# Shaping a nanobody against a small bacterial protein

The target was UPF0235 protein CVU57_23685 from unclassified Deltaproteobacteria, possibly just one domain of it: MAGKDGDTYRIKITAPPVEGKANHALIDYLSGILEVPKGNVQIVSGESSRMKTLRIAGRSLKEIHERLDAAML

The starting binder was a nanobody (VHH) of 125 residues: QVQLVESGGGLVQAGGSLRLSCAASGRDFDDYLMGWFRQAPGKEREFVAAIGTTGRYTYYADSVKGRFTISRDNAKNTVYLQMNSLKPEDTAVYYCAAQMLLRGLRFREENIDYWGQGTQVTVSS

Predicted starting complex, target first:
């Protein structure tokens, strides 16, 4: 549920990361898929947690979901 | 925590149709890629179909393409599999599967976060 800014997006990590140990790798990956600058993807809470909250700027929530859907299918 | 419950399985004649439903409980259904796998007796579980979080993108195994349609209703936390032109080789236990979109992994059996218990589909000739 994006607010009027469309910026906050919750991500759940369900296992200890093997491929995603470093938060920067997650940011790089999402930046690439979403085609936004890396600075537009920020972890705002949960840096050490299985559940992280991200701020993503430059794309609507619908665009974020559709780009990720296309990449993961 | 997500729980998945399949329904709609049963016995059907070859050439017939069935519609499977998978009701999801828990939070944030629209953050999950959803799909169906199936397992026939003595065989490995195989991918059937997947649908993206928004419902716009779908992907099908070659063996079911053109005959099966996956859809979802995010207001009802439910994913569906419409199975038409059924063949005896479609006989299997069908499993609903959910994978959190933002793990950033392809929708694949080894990446599935939650599985349903399965529903039996039997197609007689």
């Amino acid at each position: 549920m994006a607010g009027k800014d469309g910026d906050t997006y919750r991500i759940k990590i369900t296992a200890p990361p093997v491929e995603g140990k470093a938060n920067h790798a997650l940011i790089d990956y999402l930046s690439g898929i979403l085609e936004v600058p890396k600075g537009n993807v920020q972890i705002v809470s949960g840096e050490s947690s299985r559940m992280k909250t991200l701020r993503i700027a430059g794309r609507s929530l619908k665009e974020i979901h559709e780009r990720l859907d296309a990449a993961m299918l | 925590q997500v729980q998945l419950v399949e329904s709609g399985g049963g016995l059907v004649q070859a050439g017939g149709s069935l519609r499977l439903s998978c009701a999801a409980s828990g939070r944030d259904f629209d953050d999950y890629l959803m799909g169906w796998f199936r397992q026939a007796p003595g065989k490995e579980r195989e991918f059937v179909a997947a649908i993206g979080t928004t419902g716009r993108y779908t992907y099908y195994a070659d063996s079911v393409k053109g005959r099966f349609t996956i859809s979802r209703d995010n207001a009802k936390n439910t994913v569906y599999l419409q199975m038409n032109s059924l063949k005896p080789e479609d006989t299997a236990v069908y499993y609903c599967a959910a994978q959190m979109l933002l793990r950033g992994l392809r929708f694949r059996e080894e990446n599935i976060d939650y599985w349903g218990q399965g529903t039996q589909v039997t197609v007689s000739s």

The site lay along the target's C-terminal helix and a neighbouring strand. The nanobody's CDR2 loop met the helix through T53, T54, R56 and Y57, mainly at the target's acidic E66 and D69. From CDR1, L33 rested on target D69 and M72. CDR3 covered greasier ground, with L101 and L102 on target L68, L102 also reaching I11 in the strand, and R106 and F107 beside M72.

Nothing here was measured: every structure and every effect on binding is a prediction. Residues are numbered sequentially along each chain, without an antibody numbering scheme. Mutations always refer to the binder, and each round was made from, and compared with, the best design so far.

## Around CDR2 and the end of the helix

Round 1 put G52->N into CDR2, and predicted binding was much weaker. The glycine had only grazed target D69 and L73, and the asparagine variant had no reliable modelled pose. Glycine has no side chain and allows unusual backbone angles, so the new residue may have crowded the interface or strained the loop.

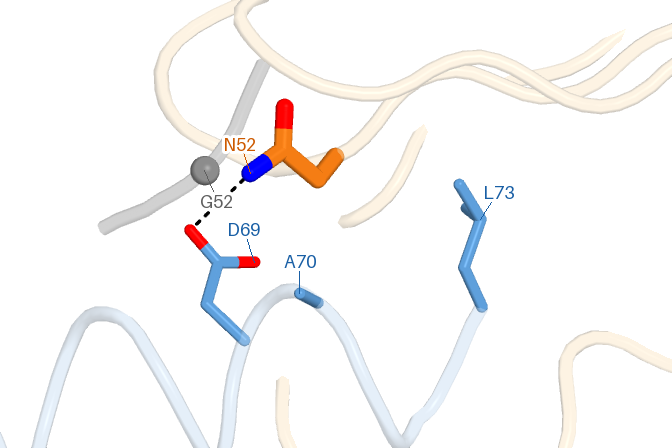
G52->N near target D69, A70 and L73, with the old residue in gray, the new side chain in orange and target residues in blue. Dashes in these pictures mark polar contacts in a single prediction; some don't hold up in repeat predictions, and the text doesn't count them.

Round 2 combined R27->Y in CDR1 with G52->Q. This variant was expected to be a far weaker binder. Binder R27 had made no lasting contact with the target, and with both mutations the complex could not be placed with confidence. Crowding at 52 would fit round 1, though the tyrosine's share was unknown. The starting design stayed in place.

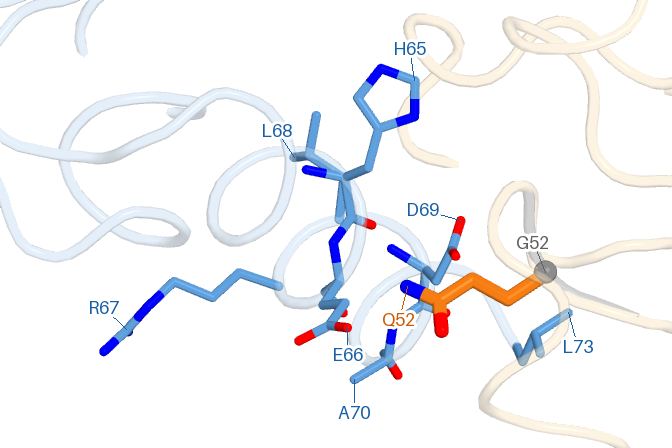
G52->Q near target D69, A70 and L73, with the variant laid onto the earlier design's pose.

## CDR3 and the target's strand

With M100->F in round 3, predicted binding was about the same. The methionine had brushed target K12, I13 and T14, while the phenylalanine settled against K12. A ring can lie along the hydrocarbon part of a lysine, but that contact apparently added little, and M100 was kept.

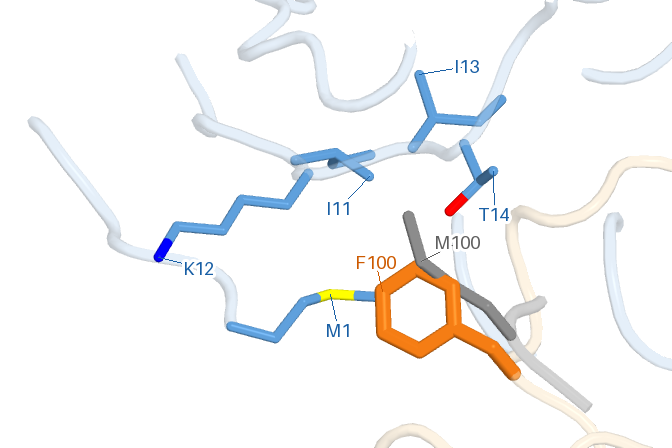
M100->F beside target K12, I13 and T14.

Round 4 tried L102->F, and predicted binding was stronger. The leucine had sat against target I11 and L68. Phenylalanine kept both and extended to I13 and H65, while its backbone formed a hydrogen bond with the backbone of target T14. The larger ring probably filled the hydrophobic space between strand and helix better, outweighing a hydrogen bond lost between binder T54 and target D69. This became the best design so far.

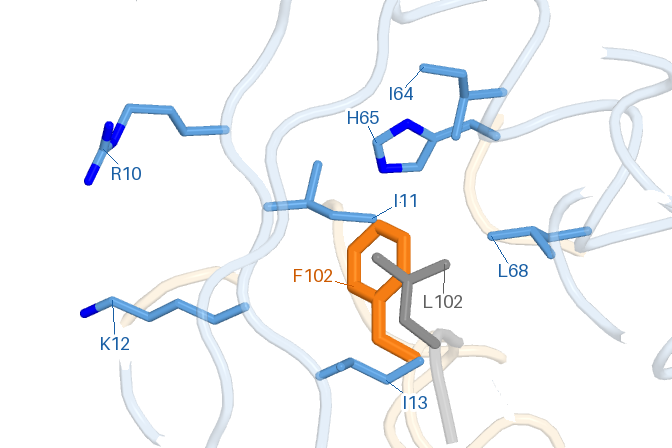
L102->F among target I11, I13, H65 and L68.

The L105->I variant of round 5 was expected to be a weaker binder. Either side chain only skimmed target M72, and the differences appeared elsewhere. Binder D28 gained a salt bridge to target K12, D31 a hydrogen bond to that lysine's backbone, and T54 a contact with target H65. Meanwhile binder L33, L101 and F102 lost their packing on target D69, H65 and I11, respectively. Isoleucine branches closer to the backbone, which may have shifted the loop and traded good packing for less useful polar contacts. L105 stayed.

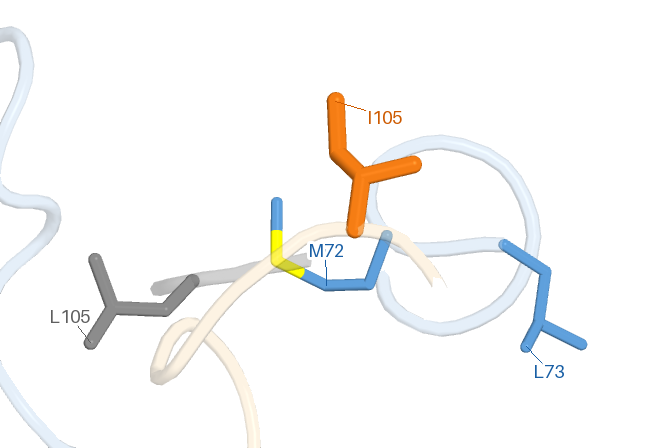
L105->I near target M72 and L73, with the old binder laid onto the new pose.

## Along the C-terminal helix

Round 6 made R56->S in CDR2 and left predicted binding essentially unchanged. The arginine's salt bridge to target E66 disappeared, and serine made no stable contact in its place. The backbone hydrogen bond from binder F102 to target T14 went too. Salt bridges near water often contribute little overall, which may have been the case here. With nothing gained, R56 was retained.

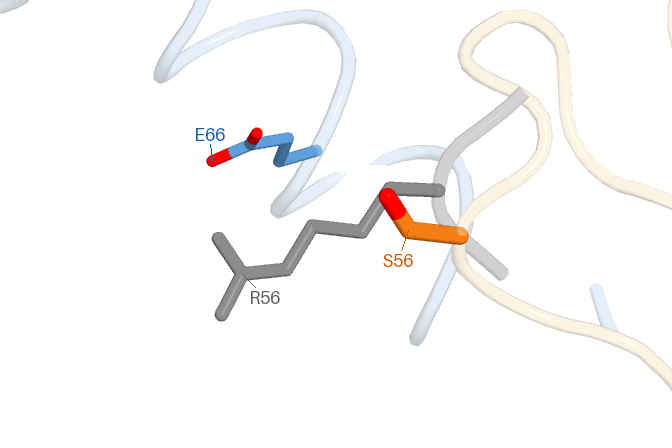
R56->S opposite target E66.

Round 7 paired L101->F with R106->A, and predicted binding was far weaker. Binder L101 had lain on target H65 and L68, while R106 had rested on M72 and hydrogen-bonded to the backbone of L73. The variant had no dependable pose. Adding bulk at one helix contact while stripping another could explain that, but the round did not separate the two. Neither was kept.

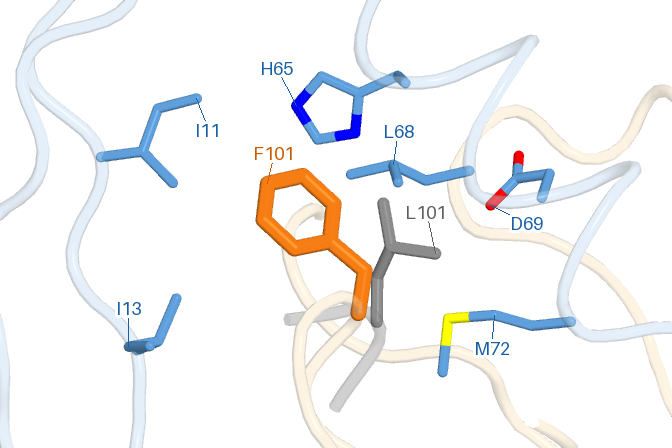
L101->F near target H65, L68, D69 and M72.

After L33->Y in round 8, the nanobody was expected to be a much weaker binder. The leucine had fitted against target D69 and M72, and with tyrosine no convincing arrangement emerged. A long, rigid ring was plausibly too much for a spot so close to the helix, so the leucine remained.

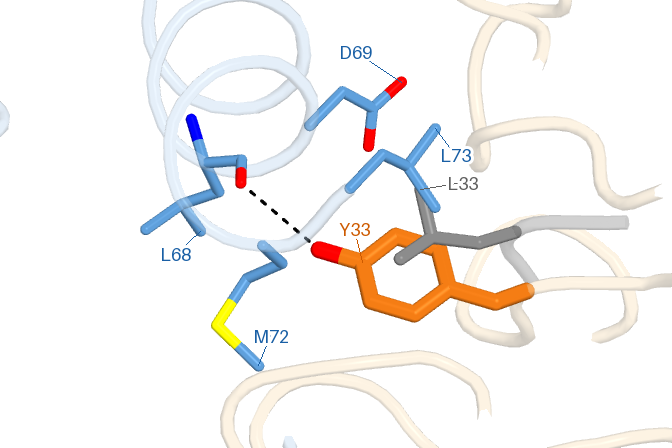
L33->Y facing target L68, D69, M72 and L73.

## The middle of CDR3

Round 9 introduced G104->A, for which predicted binding was stronger. Glycine had made only glancing contact with target Y29 and M72, whereas alanine's methyl group packed against I13. That suggested unfilled hydrophobic space, and alanine may also have steadied the loop. A104 joined F102 in the best design so far.

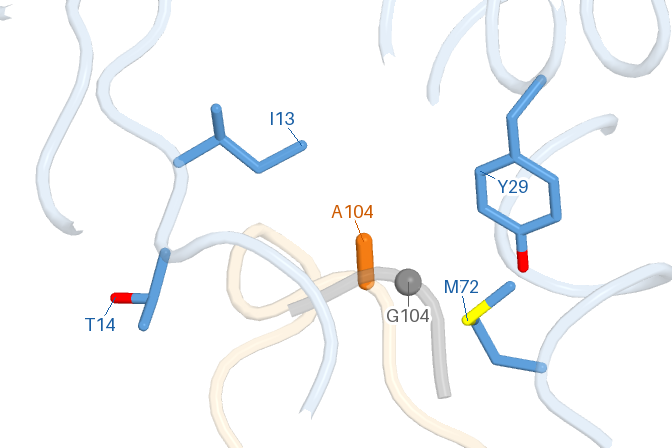
G104->A near target I13, Y29 and M72.

Next door, R103->T in round 10 made predicted binding weaker. Arginine had hardly touched target T14, and threonine was similarly distant from I13 and T14. The contacts did not explain the loss. R103 was kept.

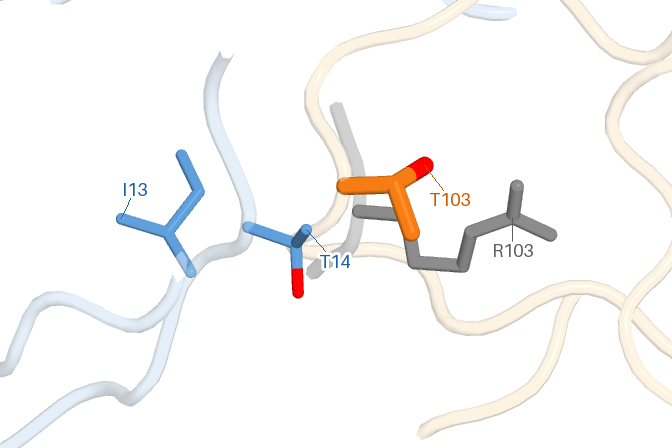
R103->T beside target I13 and T14.

## CDR2 near D69 and L73

Round 11 tested G52->P, and the result was expected to be a far weaker binder. The glycine's faint contact with target D69 and L73 gave way to a complex with no trustworthy pose. Proline adds bulk and locks the backbone, so it could have offended on either of the grounds raised in round 1.

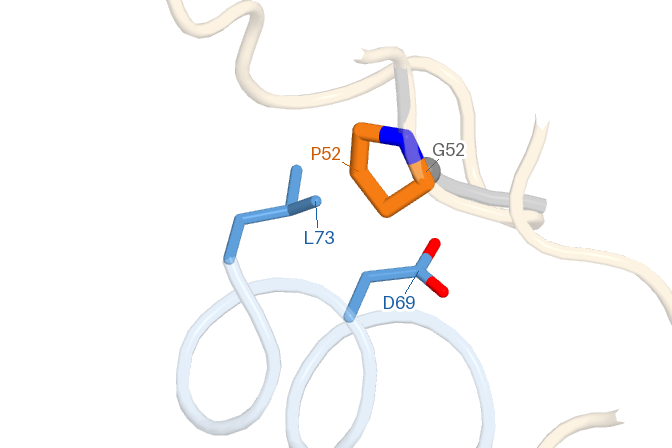
G52->P near target D69 and L73, with the variant laid onto the earlier design's pose.

In round 12, I51->F came together with R103->K, and predicted binding was much weaker. Both original residues had been marginal contacts, I51 with target L73 and R103 with target T14, yet the variant could not be positioned reliably. Those contacts offered no explanation. A disturbance within the nanobody itself was possible, but neither mutation could be singled out.

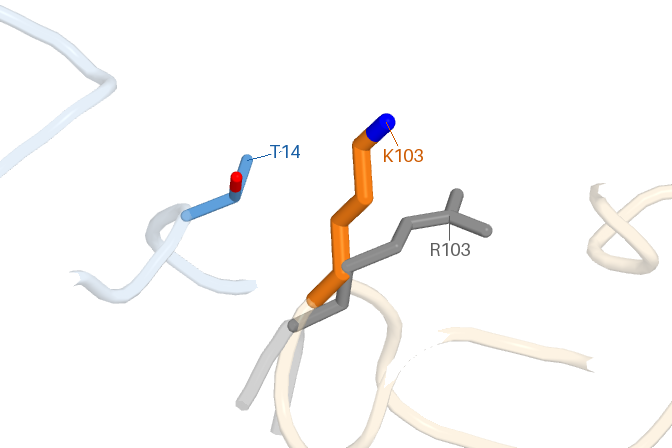
R103->K near target T14, with the variant laid onto the earlier design's pose.

Round 13 made G52->S. Predicted binding was again far weaker, although serine formed a hydrogen bond to target D69. Binder L101 also gained packing on target D69 and M72, and R103 a backbone hydrogen bond with T14. In exchange, binder L33 lost its contact with target D69, T54 its contact with E66, and R56 its salt bridge.

Even a small side chain seemed to change how the nanobody sat on the helix. Together with the asparagine, glutamine and proline variants, this suggested that position 52 needed glycine's small size or backbone freedom. None of these three rounds displaced the design with F102 and A104.

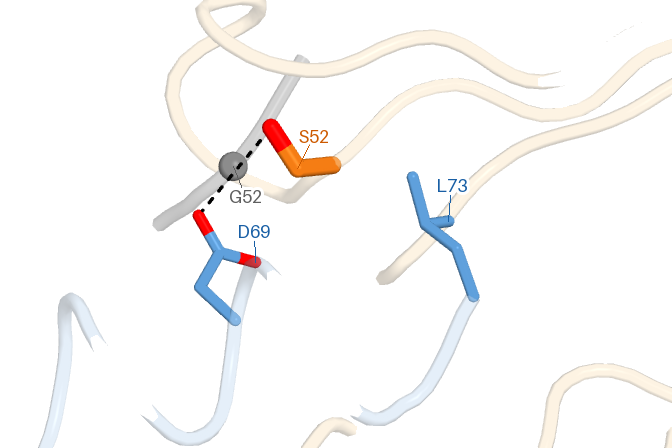
G52->S beside target D69 and L73.

## CDR3 between the strand and the helices

Round 14 combined F102->W and A104->L, and this design was expected to be a stronger binder. Tryptophan kept the phenylalanine's contacts with target I11, I13, H65 and L68, as well as the backbone hydrogen bond to T14, and added I64. At 104, leucine exchanged alanine's contact with target I13 for packing on L30 and L68.

Both side chains reached additional hydrophobic residues, so fuller packing was the likely reason, though the credit could not be divided between them. Both were carried forward in the new best design so far.

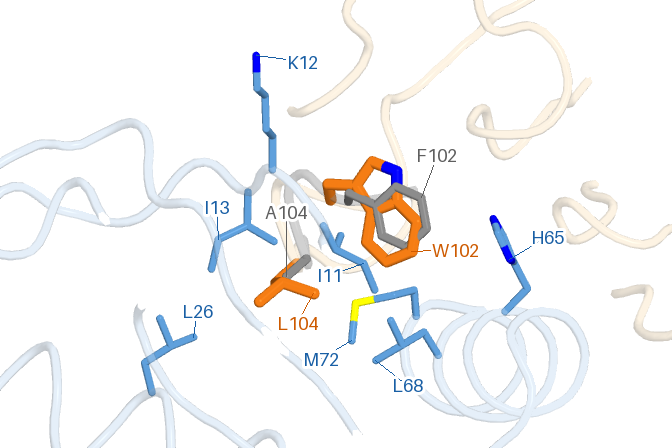
F102->W and A104->L among target I11, I13, L26, H65, L68 and M72.

With L104->W in round 15, predicted binding was much weaker. The tryptophan still lay against target L30 and L68 and added I13, so the contacts alone did not account for the drop. The series at 104 suggested a space of limited size, which had room for alanine or leucine but took a rigid double ring only with strain. L104 stayed.

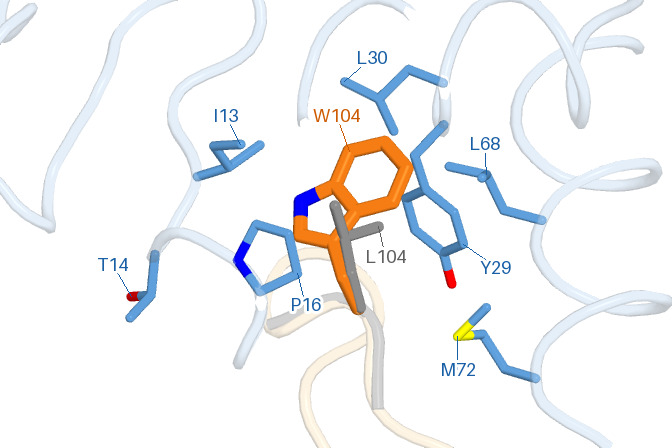
L104->W among target I13, Y29, L30, L68 and M72.

## The helix face from H65 to M72

Round 16 tried L101->F on its own, giving what was expected to be a weaker binder. Phenylalanine touched the same target residues as leucine, H65 and L68, but neighbouring binder W102 lost its contact with H65. The two rings may have competed for room. This mutation could also have contributed to the loss in round 7, although that design differed at other positions. L101 was retained.

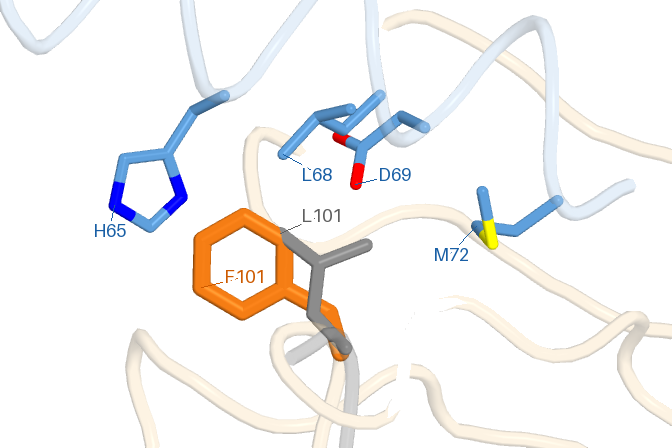
L101->F against target H65 and L68, with D69 and M72 nearby.

Round 17 joined L33->A with R106->Y, and predicted binding was weaker. Alanine no longer reached target D69 and M72, while tyrosine lay on M72 as arginine had. The lost packing at 33 was a plausible cause, but an effect from the tyrosine could not be excluded. Neither mutation was kept.

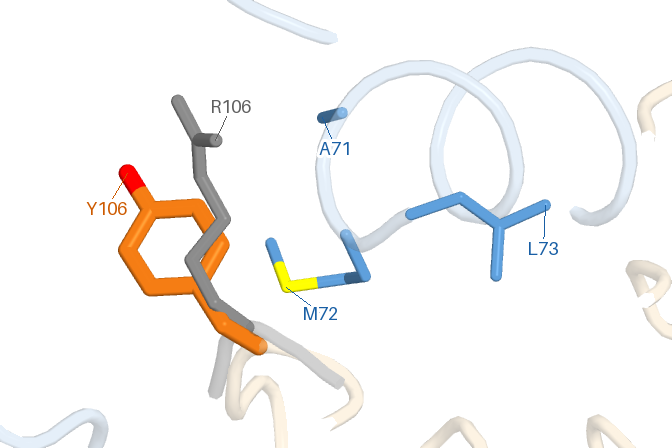
R106->Y beside target A71, M72 and L73.

## The whole complex

The best design overall was the one from round 14. It differed from the start by just L102->W and G104->L, yet its predicted binding was far stronger, and its interface was modelled with confidence.

Its sequence was: QVQLVESGGGLVQAGGSLRLSCAASGRDFDDYLMGWFRQAPGKEREFVAAIGTTGRYTYYADSVKGRFTISRDNAKNTVYLQMNSLKPEDTAVYYCAAQMLWRLLRFREENIDYWGQGTQVTVSS

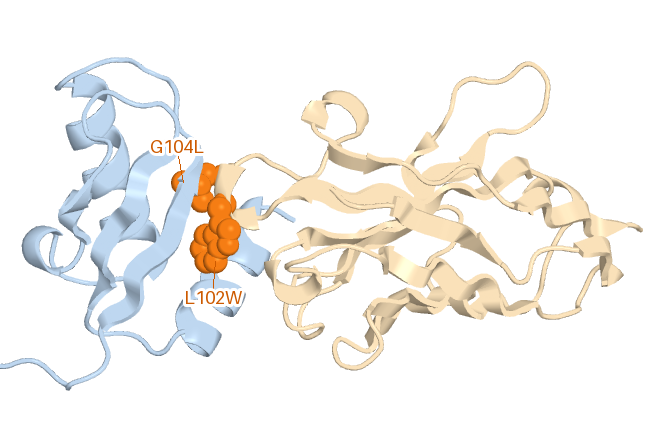
The whole final complex, with the target in pale blue, the binder in pale orange and the side chains that differ from the start as orange spheres.

## What this target wants from a binder

The predictions favor well-fitted hydrophobic side chains between the target's strand and helices. Binder position 102 did best with a large aromatic residue, spanning target I11, I13, I64, H65 and L68, with its backbone bonded to T14. Position 104 suited a medium aliphatic residue against target L30 and L68. Leucine was also preferred at 101, on target H65 and L68, and at 33, on D69 and M72.

Around that core, the favored design kept binder T53 and T54 hydrogen-bonded to target D69, Y57 against E66 and A70, and both R106 and the backbone of F107 on M72. The salt bridge from binder R56 to target E66 appeared dispensable, and a ring at 100 brought no clear benefit.

The predictions argue against replacing G52, against tyrosine at 33, phenylalanine at 101 or tryptophan at 104, and for keeping R103 and L105 despite their slight contact with the target. Extra bulk was favored only where there seemed to be room for it, and new hydrogen bonds or salt bridges did not make up for disturbed packing.